# Side-chain replacements in an antibody Fv against FliT

The target was flagellar protein FliT from a Solirubrobacterales bacterium: MSSAEHGTQQAQTAPYEALARMIERELELTCTRDYEALESLKAEREALIASLPATPPASARAALQRAALMNKRVEIEILRVREALLLDAANVERVGRMARGYSPPRQERRHVEASA

The starting Fv, numbered sequentially along each chain, was: VH: QVQLVQSGAEVKKPGASVKVSCKASGYTFGLSIISWVRQAPGQGIEWMGWIIPQIGLANYAQKVQGRVTMTTDRSTSTAYMDLRSLRSDDTAVYYCARSELSDDDSSPGDYPMRVWGQGTTVTVSS VL: DVVMTQSPLSLPVTLGQPASISCRSSQSLLGSDGNNALNWFQQRPGQSPRRLIYKASNLTSGVPDRFSGSGSGTDFTLKISRVEAEDVGFYYCMQDLQRPLTFGGGTKVEIK

Predicted structure:
């Protein structure tokens, strides 16, 4: 291939490689629970997606496959973090109720679960 | 093999929204792209956008940018196209079409738009 | 936008005879991968579209081999070597090189 053909092919693939690296970064930040950095990364991801070509070229397929694998790991990690935060919120709410000595039940599942 | 079954016909008033579903059945495990097109009565086919579910990556036609959102629920193998602020010229049959983005023997020539849904008629009238 | 122009718009055919449909794009469809990003679809009356040809000349699995595609750059042709009754309907070319993906206006094939 000529240098011009290599450059054109790389330019069509590079945004998808950047997407894959961004999802790897997202996994790292999720694992360390760096929520401020995750919020910043969201804006960068949106900007990158807006700049992508309309049709992914065949040359981007490996990057897309890698991105899909990493995205699955991010989703699993997000679910794990969400579950941990929900348990923490329930514990804080229970302790807060006990500390005040009395409070009206919340209308959510917790005031039914006050005995739990 | 793979079949796409879309939600039923909808009648809407101008200004409303519609959400069309596209459920995949059969062998659907690879990296895939789901495209949405529409066909107004007696007219040709207009591309609206596509989504790669495994990444959550969506790309929309400029004409509908801002009014359309394409999403997926991978637990039910269902794609959705949500079109808001409906106008009478949004009256059309809406189709989903799917292909796998494989680079091996398992799906040679699957891209683009290999498998089509049956279509969903959306009528927008006052 | 890449404009896709089909001719003829209406194509009355005799059963068993060949048929040919032309598609011209407003710019080259030759991609950096060396393939032309040109596809052909068939839409039978009352049905959803079905892809016949991809990358200008490749027959989709399950499509009869009486269909063939040719051409490159800006000029493309779909041929039916012997028209059968089930070939009645609309035929569309479509480019997937650039956003937005665009379709030709369609060619209606009907039996004389």
């Amino acid at each position: 291939m000529s240098s011009a053909e290599h450059g054109t092919q790389q330019a069509q693939t590079a945004p998808y490689e950047a997407l894959a690296r961004m999802i790897e970064r997202e996994l790292e930040l999720t694992c360390t629970r760096d929520y401020e950095a995750l919020e910043s990364l969201k804006a960068e991801r949106e900007a990158l997606i807006a700049s992508l070509p309309a049709t992914p070229p065949a040359s981007a397929r490996a990057a897309l496959q890698r991105a899909a694998l990493m995205n699955k790991r991010v989703e699993i990690e997000i679910l794990r973090v969400r579950e941990a935060l929900l348990l923490d919120a329930a514990n804080v709410e229970r302790v807060g109720r006990m500390a005040r000595g009395y409070s009206p039940p919340r209308q959510e599942r917790r005031h039914v679960e006050a005995s739990a | 093999q793979v079949q796409l079954v879309q939600s039923g016909a909808e009648v809407k008033k101008p200004g409303a929204s519609v959400k069309v579903s596209c459920k995949a059945s059969g062998y659907t495990f690879g990296l895939s792209i789901i495209s949405w097109v529409r066909q107004a009565p007696g007219q040709g086919i207009e591309w609206m956008g596509w989504i790669i579910p495994q990444i959550g990556l969506a790309n929309y036609a400029q004409k509908v940018q801002g009014r359309v959102t394409m999403t997926t629920d991978r637990s039910t193998s269902t794609a959705y196209m949500d079109l808001r602020s409906l106008r009478s010229d949004d009256t059309a049959v809406y189709y989903c079409a799917r292909s796998e983005l494989s680079d091996d023997d398992s799906s040679p020539g699957d891209y683009p738009m290999r498998v089509w849904g049956q279509g969903t008629t959306v009528t927008v009238s006052s | 936008d890449v404009v896709m122009t089909q001719s003829p718009l209406s194509l009355p055919v005799t059963l068993g005879q060949p048929a040919s449909i032309s598609c011209r794009s407003s710019q080259s469809l030759l991609g950096s991968d060396g393939n032309n990003a040109l596809n052909w679809f068939q839409q039978r009356p009352g049905q959803s579209p079905r892809r016949l040809i991809y990358k200008a000349s490749n027959l989709t699995s399950g499509v009869p081999d009486r269909f063939s595609g040719s051409g490159s750059g800006t000029d493309f042709t779909l041929k039916i070597s012997r028209v059968e009754a089930e070939d009645v309907g609309f035929y569309y070319c479509m480019q997937d090189l650039q956003r937005p993906l665009t379709f030709g206006g369609g060619t209606k094939v009907e039996i004389k």

All structures and effects came from comparing computed models of the complex, and none was measured.

## VH G109F

When G109F was put into CDR-H3, predicted affinity rose. Glycine had made no steady contact with FliT, whereas phenylalanine rested against target A58. A small, nonpolar alanine leaves room for a ring, which probably buried previously unused surface. This candidate became the running best.

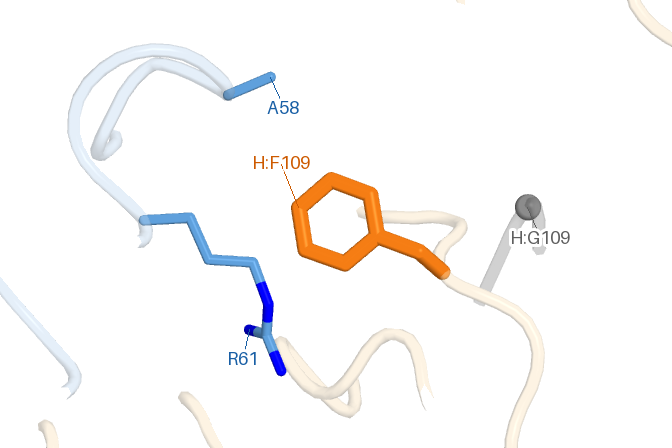
VH G109F near target A58 and R61, with the old side chain gray, the new one orange and target residues blue. The close-ups each come from a single predicted structure, whose polar contacts are dashed; only those that persist from model to model count as bonds in the text.

## VH Y111F

For predicted binding, Y111F in CDR-H3 was detrimental, and tyrosine stayed. Phenylalanine kept the contact with target T55 and reached P56, but VH W50 stopped leaning on target A54. The tyrosine hydroxyl had shown no hydrogen bond to FliT, so it may have helped indirectly by positioning its neighbors.

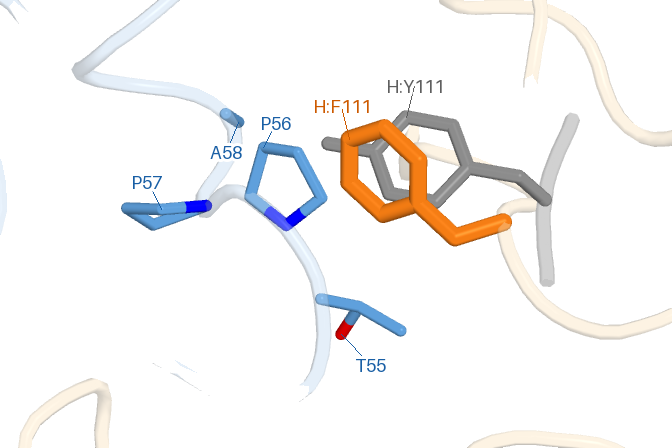
VH Y111F beside target T55, P56, P57 and A58.

## VH L101R

All told, the L101R variant was predicted to bind more weakly, and it was dropped. The leucine's backbone had hydrogen-bonded to target R61, while arginine found no steady partner. VH Y111 also left target T55, although VH F109 gained target P56 and L64. Leucine may have supported the shape of CDR-H3.

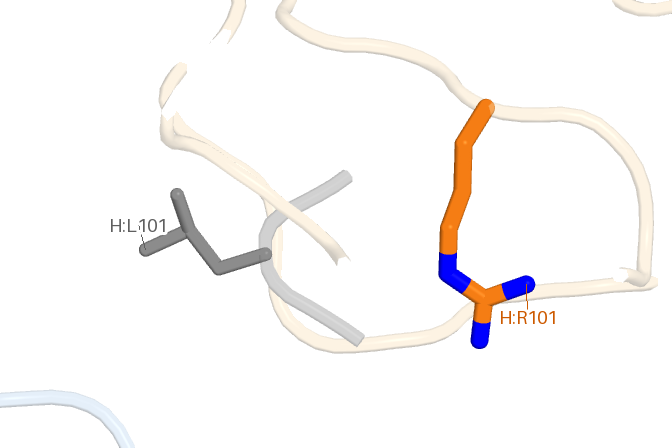
VH L101R, with the old binder overlaid on the new pose and no target residue close enough to draw.

## VH L101I with VL L97Y/R99Y

With VH L101I and VL L97Y/R99Y in the binder, predicted affinity fell sharply, and the candidate was discarded. VH L101 had bonded to target R61 through its backbone. In CDR-L3, L97 had grazed target Q12 and A54, while R99 had lain against A54 and hydrogen-bonded to the backbone of A50. The variant could not be placed reliably, so its contacts were unknown and no single replacement could be blamed.

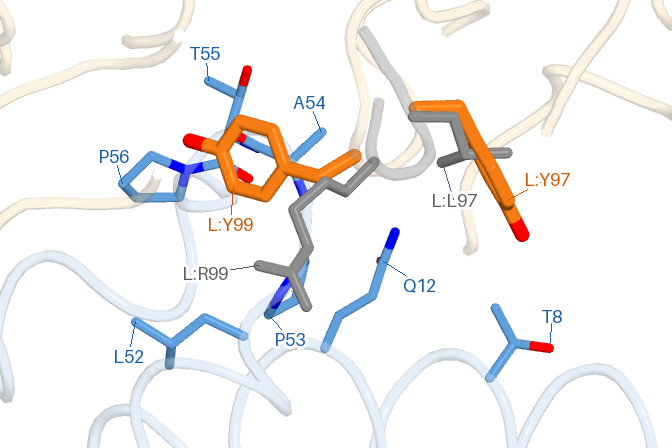
VL L97Y/R99Y overlaid on the earlier pose, near target T8, Q12 and L52 through P56.

## VH N59M

For binding to FliT, N59M in CDR-H2 was predicted to be beneficial. Asparagine had only brushed target L52 and P53, but methionine settled against L52 and A54. Its flexible, nonpolar chain plausibly suited this hydrophobic stretch better than a short amide. VL R99 also gained hydrogen bonds to the backbone of target I49 and L52. The running best now carried VH N59M/G109F.

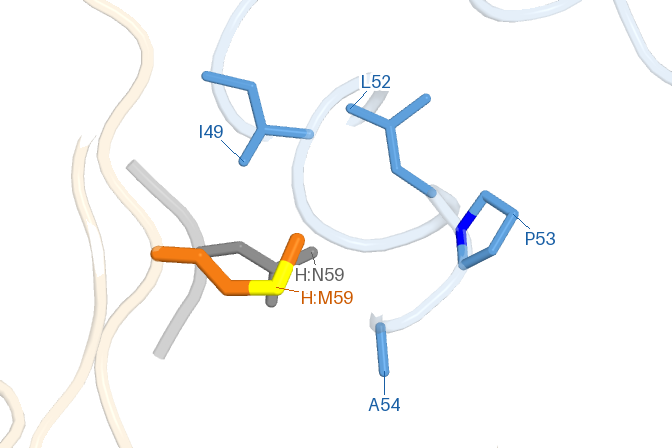
VH N59M among target I49, L52, P53 and A54.

## VH A58Y

Overall, the A58Y variant bound about as well in the prediction, and alanine was retained. Both side chains merely skimmed target I49 from CDR-H2. Unlike the ring at VH 109, this one found no new surface to cover.

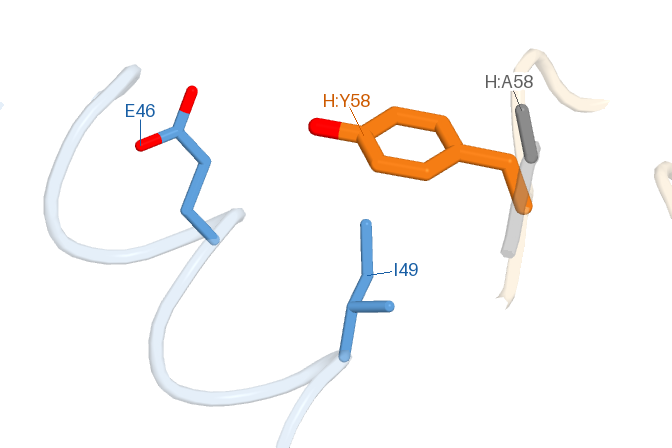
VH A58Y near target E46 and I49.

## VH Q54M/F109E with VL R99V

When VH Q54M/F109E and VL R99V went in together, predicted affinity dropped steeply, and the running best stood. VH Q54 had bonded through its backbone to target N71, VH F109 had covered target A58, and VL R99 had bonded to the backbone of target I49, A50 and L52. No trustworthy arrangement emerged for the variant. Glutamate suits a nonpolar patch poorly, and valine's side chain cannot donate hydrogen bonds, but neither explanation was tested alone.

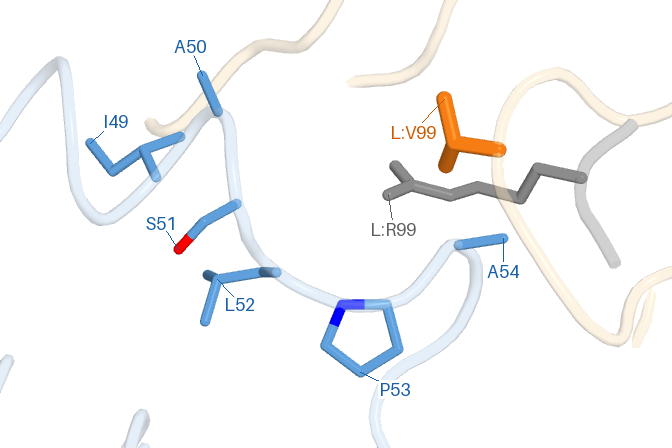
VL R99V beside target I49 through A54.

## VH D104N

For modelled binding, D104N in CDR-H3 was neutral, and it was not kept. Aspartate had lightly touched target R61, while asparagine had no lasting contact, and VH F109 picked up target P56. The negative charge apparently contributed little, despite the nearby arginine.

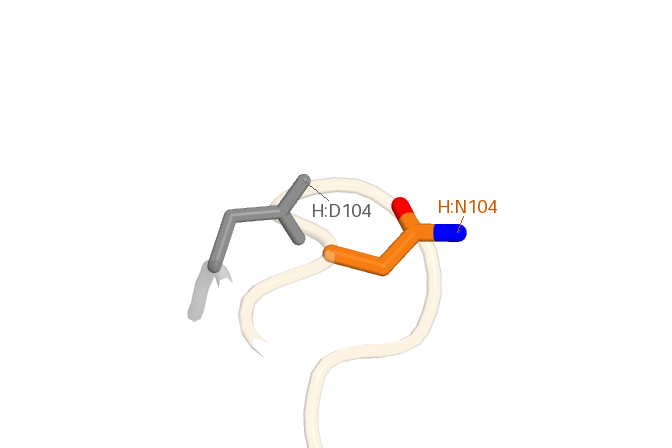
VH D104N, with no target residue close enough to draw.

## VH G56N/L57I with VL D96N

All told, the variant with VH G56N/L57I and VL D96N was predicted to bind more strongly, and it became the running best. In CDR-H2, N56 preserved glycine's backbone hydrogen bond to target R45, and I57 kept target L19 and I49 while giving up L52. In CDR-L3, N96 retained its backbone bond to target T55 and added a side-chain bond there, while R99 lost its contact with target A54. The added bond was a plausible source of the gain, since an amide can both donate and accept, but the credit belonged to the set.

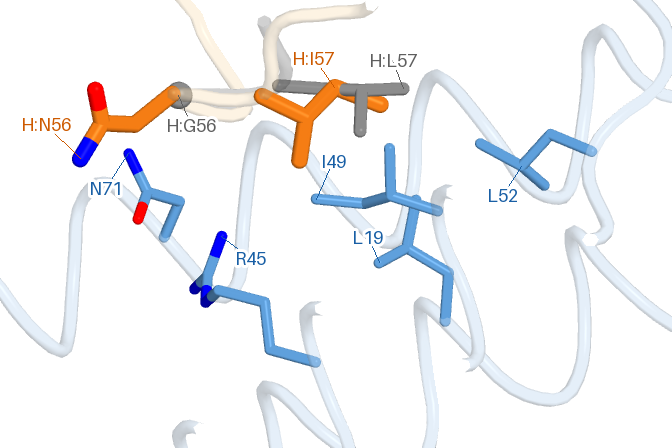
VH G56N/L57I near target L19, R45, I49, L52 and N71.

## VH I55V

With I55V in CDR-H2, predicted affinity held, and isoleucine stayed. It had nestled among target L19, L64, A67 and A68. The shorter valine kept only the alanines, but its backbone hydrogen-bonded to target R45. Either branched, nonpolar side chain seemed to suit this hydrophobic patch.

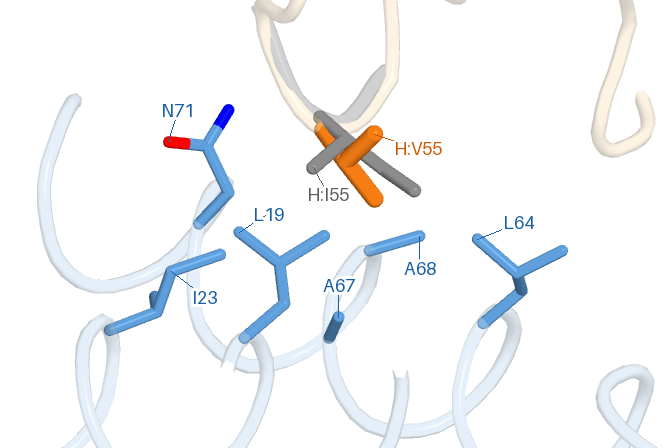
VH I55V facing target L19, I23, L64, A67, A68 and N71.

## VH I55V/P108H with VL L101I

For predicted binding, VH I55V/P108H with VL L101I was neutral and was set aside. This time valine kept all of isoleucine's partners and again bonded to target R45. Histidine lost proline's faint contact with target R61, and VL I101 grazed target T55 as well as A54, which leucine had brushed. Target A54 traded VH M59 for VL R99. The central nonpolar contacts survived, which may explain the unchanged result.

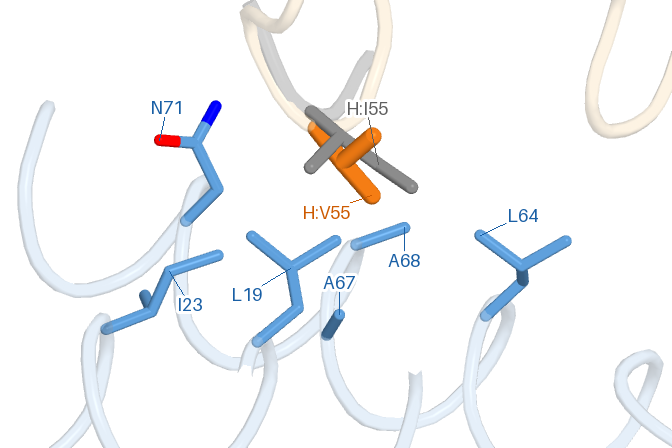
VH I55V in the combined variant, with target L19, I23, L64, A67, A68 and N71.

## VH I55H/Y111T with VL S32T

Taken together, VH I55H/Y111T and VL S32T gave far weaker predicted binding and were rejected. VH I55 had filled the hydrophobic patch, VH Y111 had rested on target T55, and S32 in CDR-L1 had touched target T8 and hydrogen-bonded to Q12. The variant's position on FliT was too uncertain to read contacts from. A polar histidine in that patch or the loss of the tyrosine ring could have hurt, but the effects were inseparable.

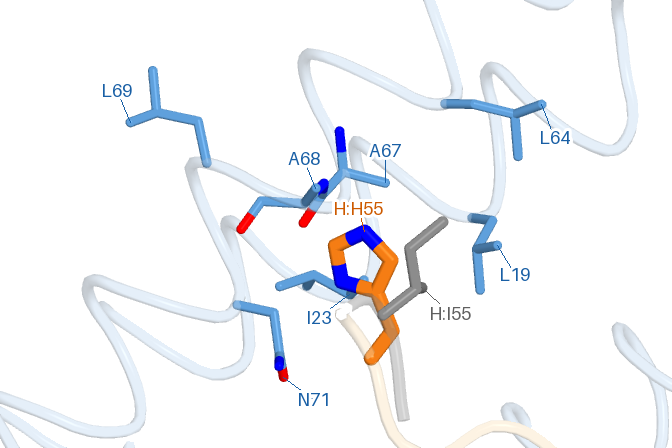
VH I55H overlaid on the earlier pose, near target L19, I23, L64, A67, A68, L69 and N71.

## VH I33L

When I33L was put into CDR-H1, predicted affinity stayed level, and the replacement was not adopted. Both isomers lay against target P56, which seemed to accept either shape. Elsewhere, VH L101 gained target L64, VH Y111 lost target T55, and target A54 again exchanged VH M59 for VL R99.

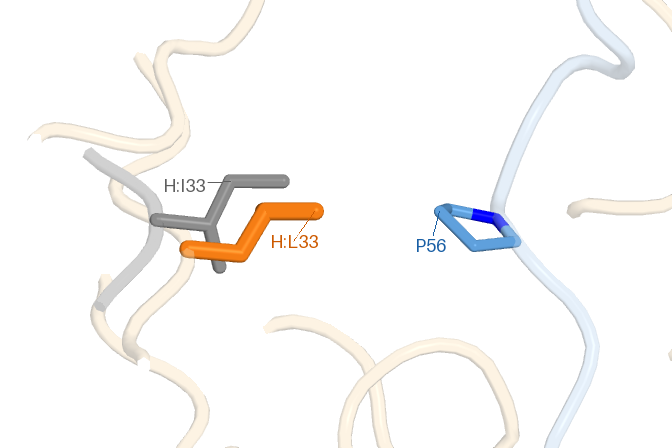
VH I33L against target P56.

## VH L101G

For binding to FliT, L101G was predicted to be detrimental, and leucine remained. By now leucine only grazed target R61, and glycine made no steady contact. Yet target T55 lost both its contact with VH Y111 and its side-chain bond from VL N96, although VL R99 regained target A54. Because arginine here had also displaced VH Y111, leucine probably helped organize CDR-H3.

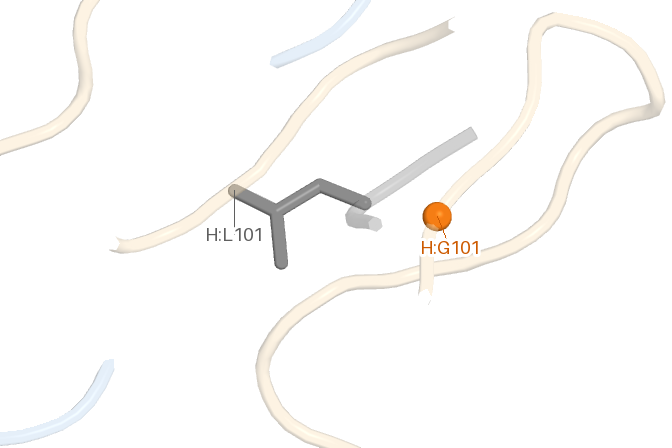
VH L101G, with the old binder overlaid on the new pose and no target residue within drawing range.

## The resulting design

The best design overall carried VH G56N/L57I/N59M/G109F and VL D96N. It was predicted to bind far better than the starting Fv, with moderate confidence in the modelled interface.

Its sequence was: VH: QVQLVQSGAEVKKPGASVKVSCKASGYTFGLSIISWVRQAPGQGIEWMGWIIPQINIAMYAQKVQGRVTMTTDRSTSTAYMDLRSLRSDDTAVYYCARSELSDDDSSPFDYPMRVWGQGTTVTVSS VL: DVVMTQSPLSLPVTLGQPASISCRSSQSLLGSDGNNALNWFQQRPGQSPRRLIYKASNLTSGVPDRFSGSGSGTDFTLKISRVEAEDVGFYYCMQNLQRPLTFGGGTKVEIK

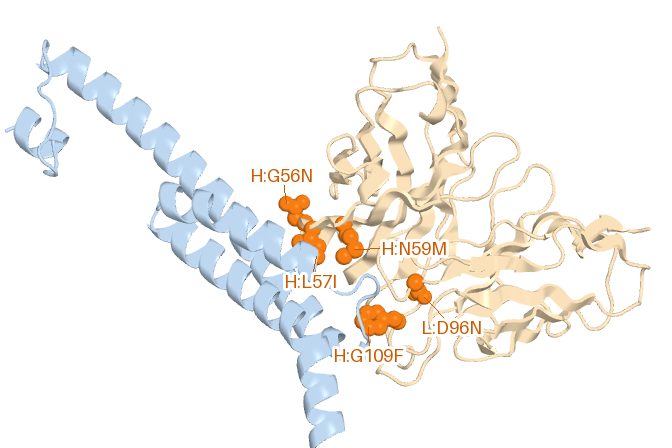
The whole final complex, with the target pale blue, the binder pale orange and the changed side chains as orange spheres.

## What FliT wants from a binder

The predictions favored nonpolar coverage of the target's helices and the loop from L52 to A58. On the helices, VH L31 met target L64, Q65 and A68, isoleucine or valine at VH 55 served the patch around target A67, and VH I57 covered target L19 and I49. Along the loop, the models preferred methionine at VH 59 for target L52 and A54, phenylalanine at VH 109 for target P57 and A58, and tyrosine at VH 111 for target T55. Target P56 accepted isoleucine or leucine at VH 33.

Polar contacts completed the modelled interface. VH W50 bonded to the backbone of target A54, VL N96 to target T55 and VL S32 to target Q12, while framework VH R74 formed a salt bridge with target E75. The backbones of VH Q54, N56 and S107 reached target N71, R45 and R61, respectively.

The predictions argued against arginine or glycine at VH 101 and against removing the hydroxyl of VH Y111. Combinations that replaced VL R99, or paired histidine at VH 55 with threonines at VH 111 and VL 32, fared worst, though individual blame remained uncertain. Extra bulk at VH 58 and removing the charge at VH 104 offered no predicted gain.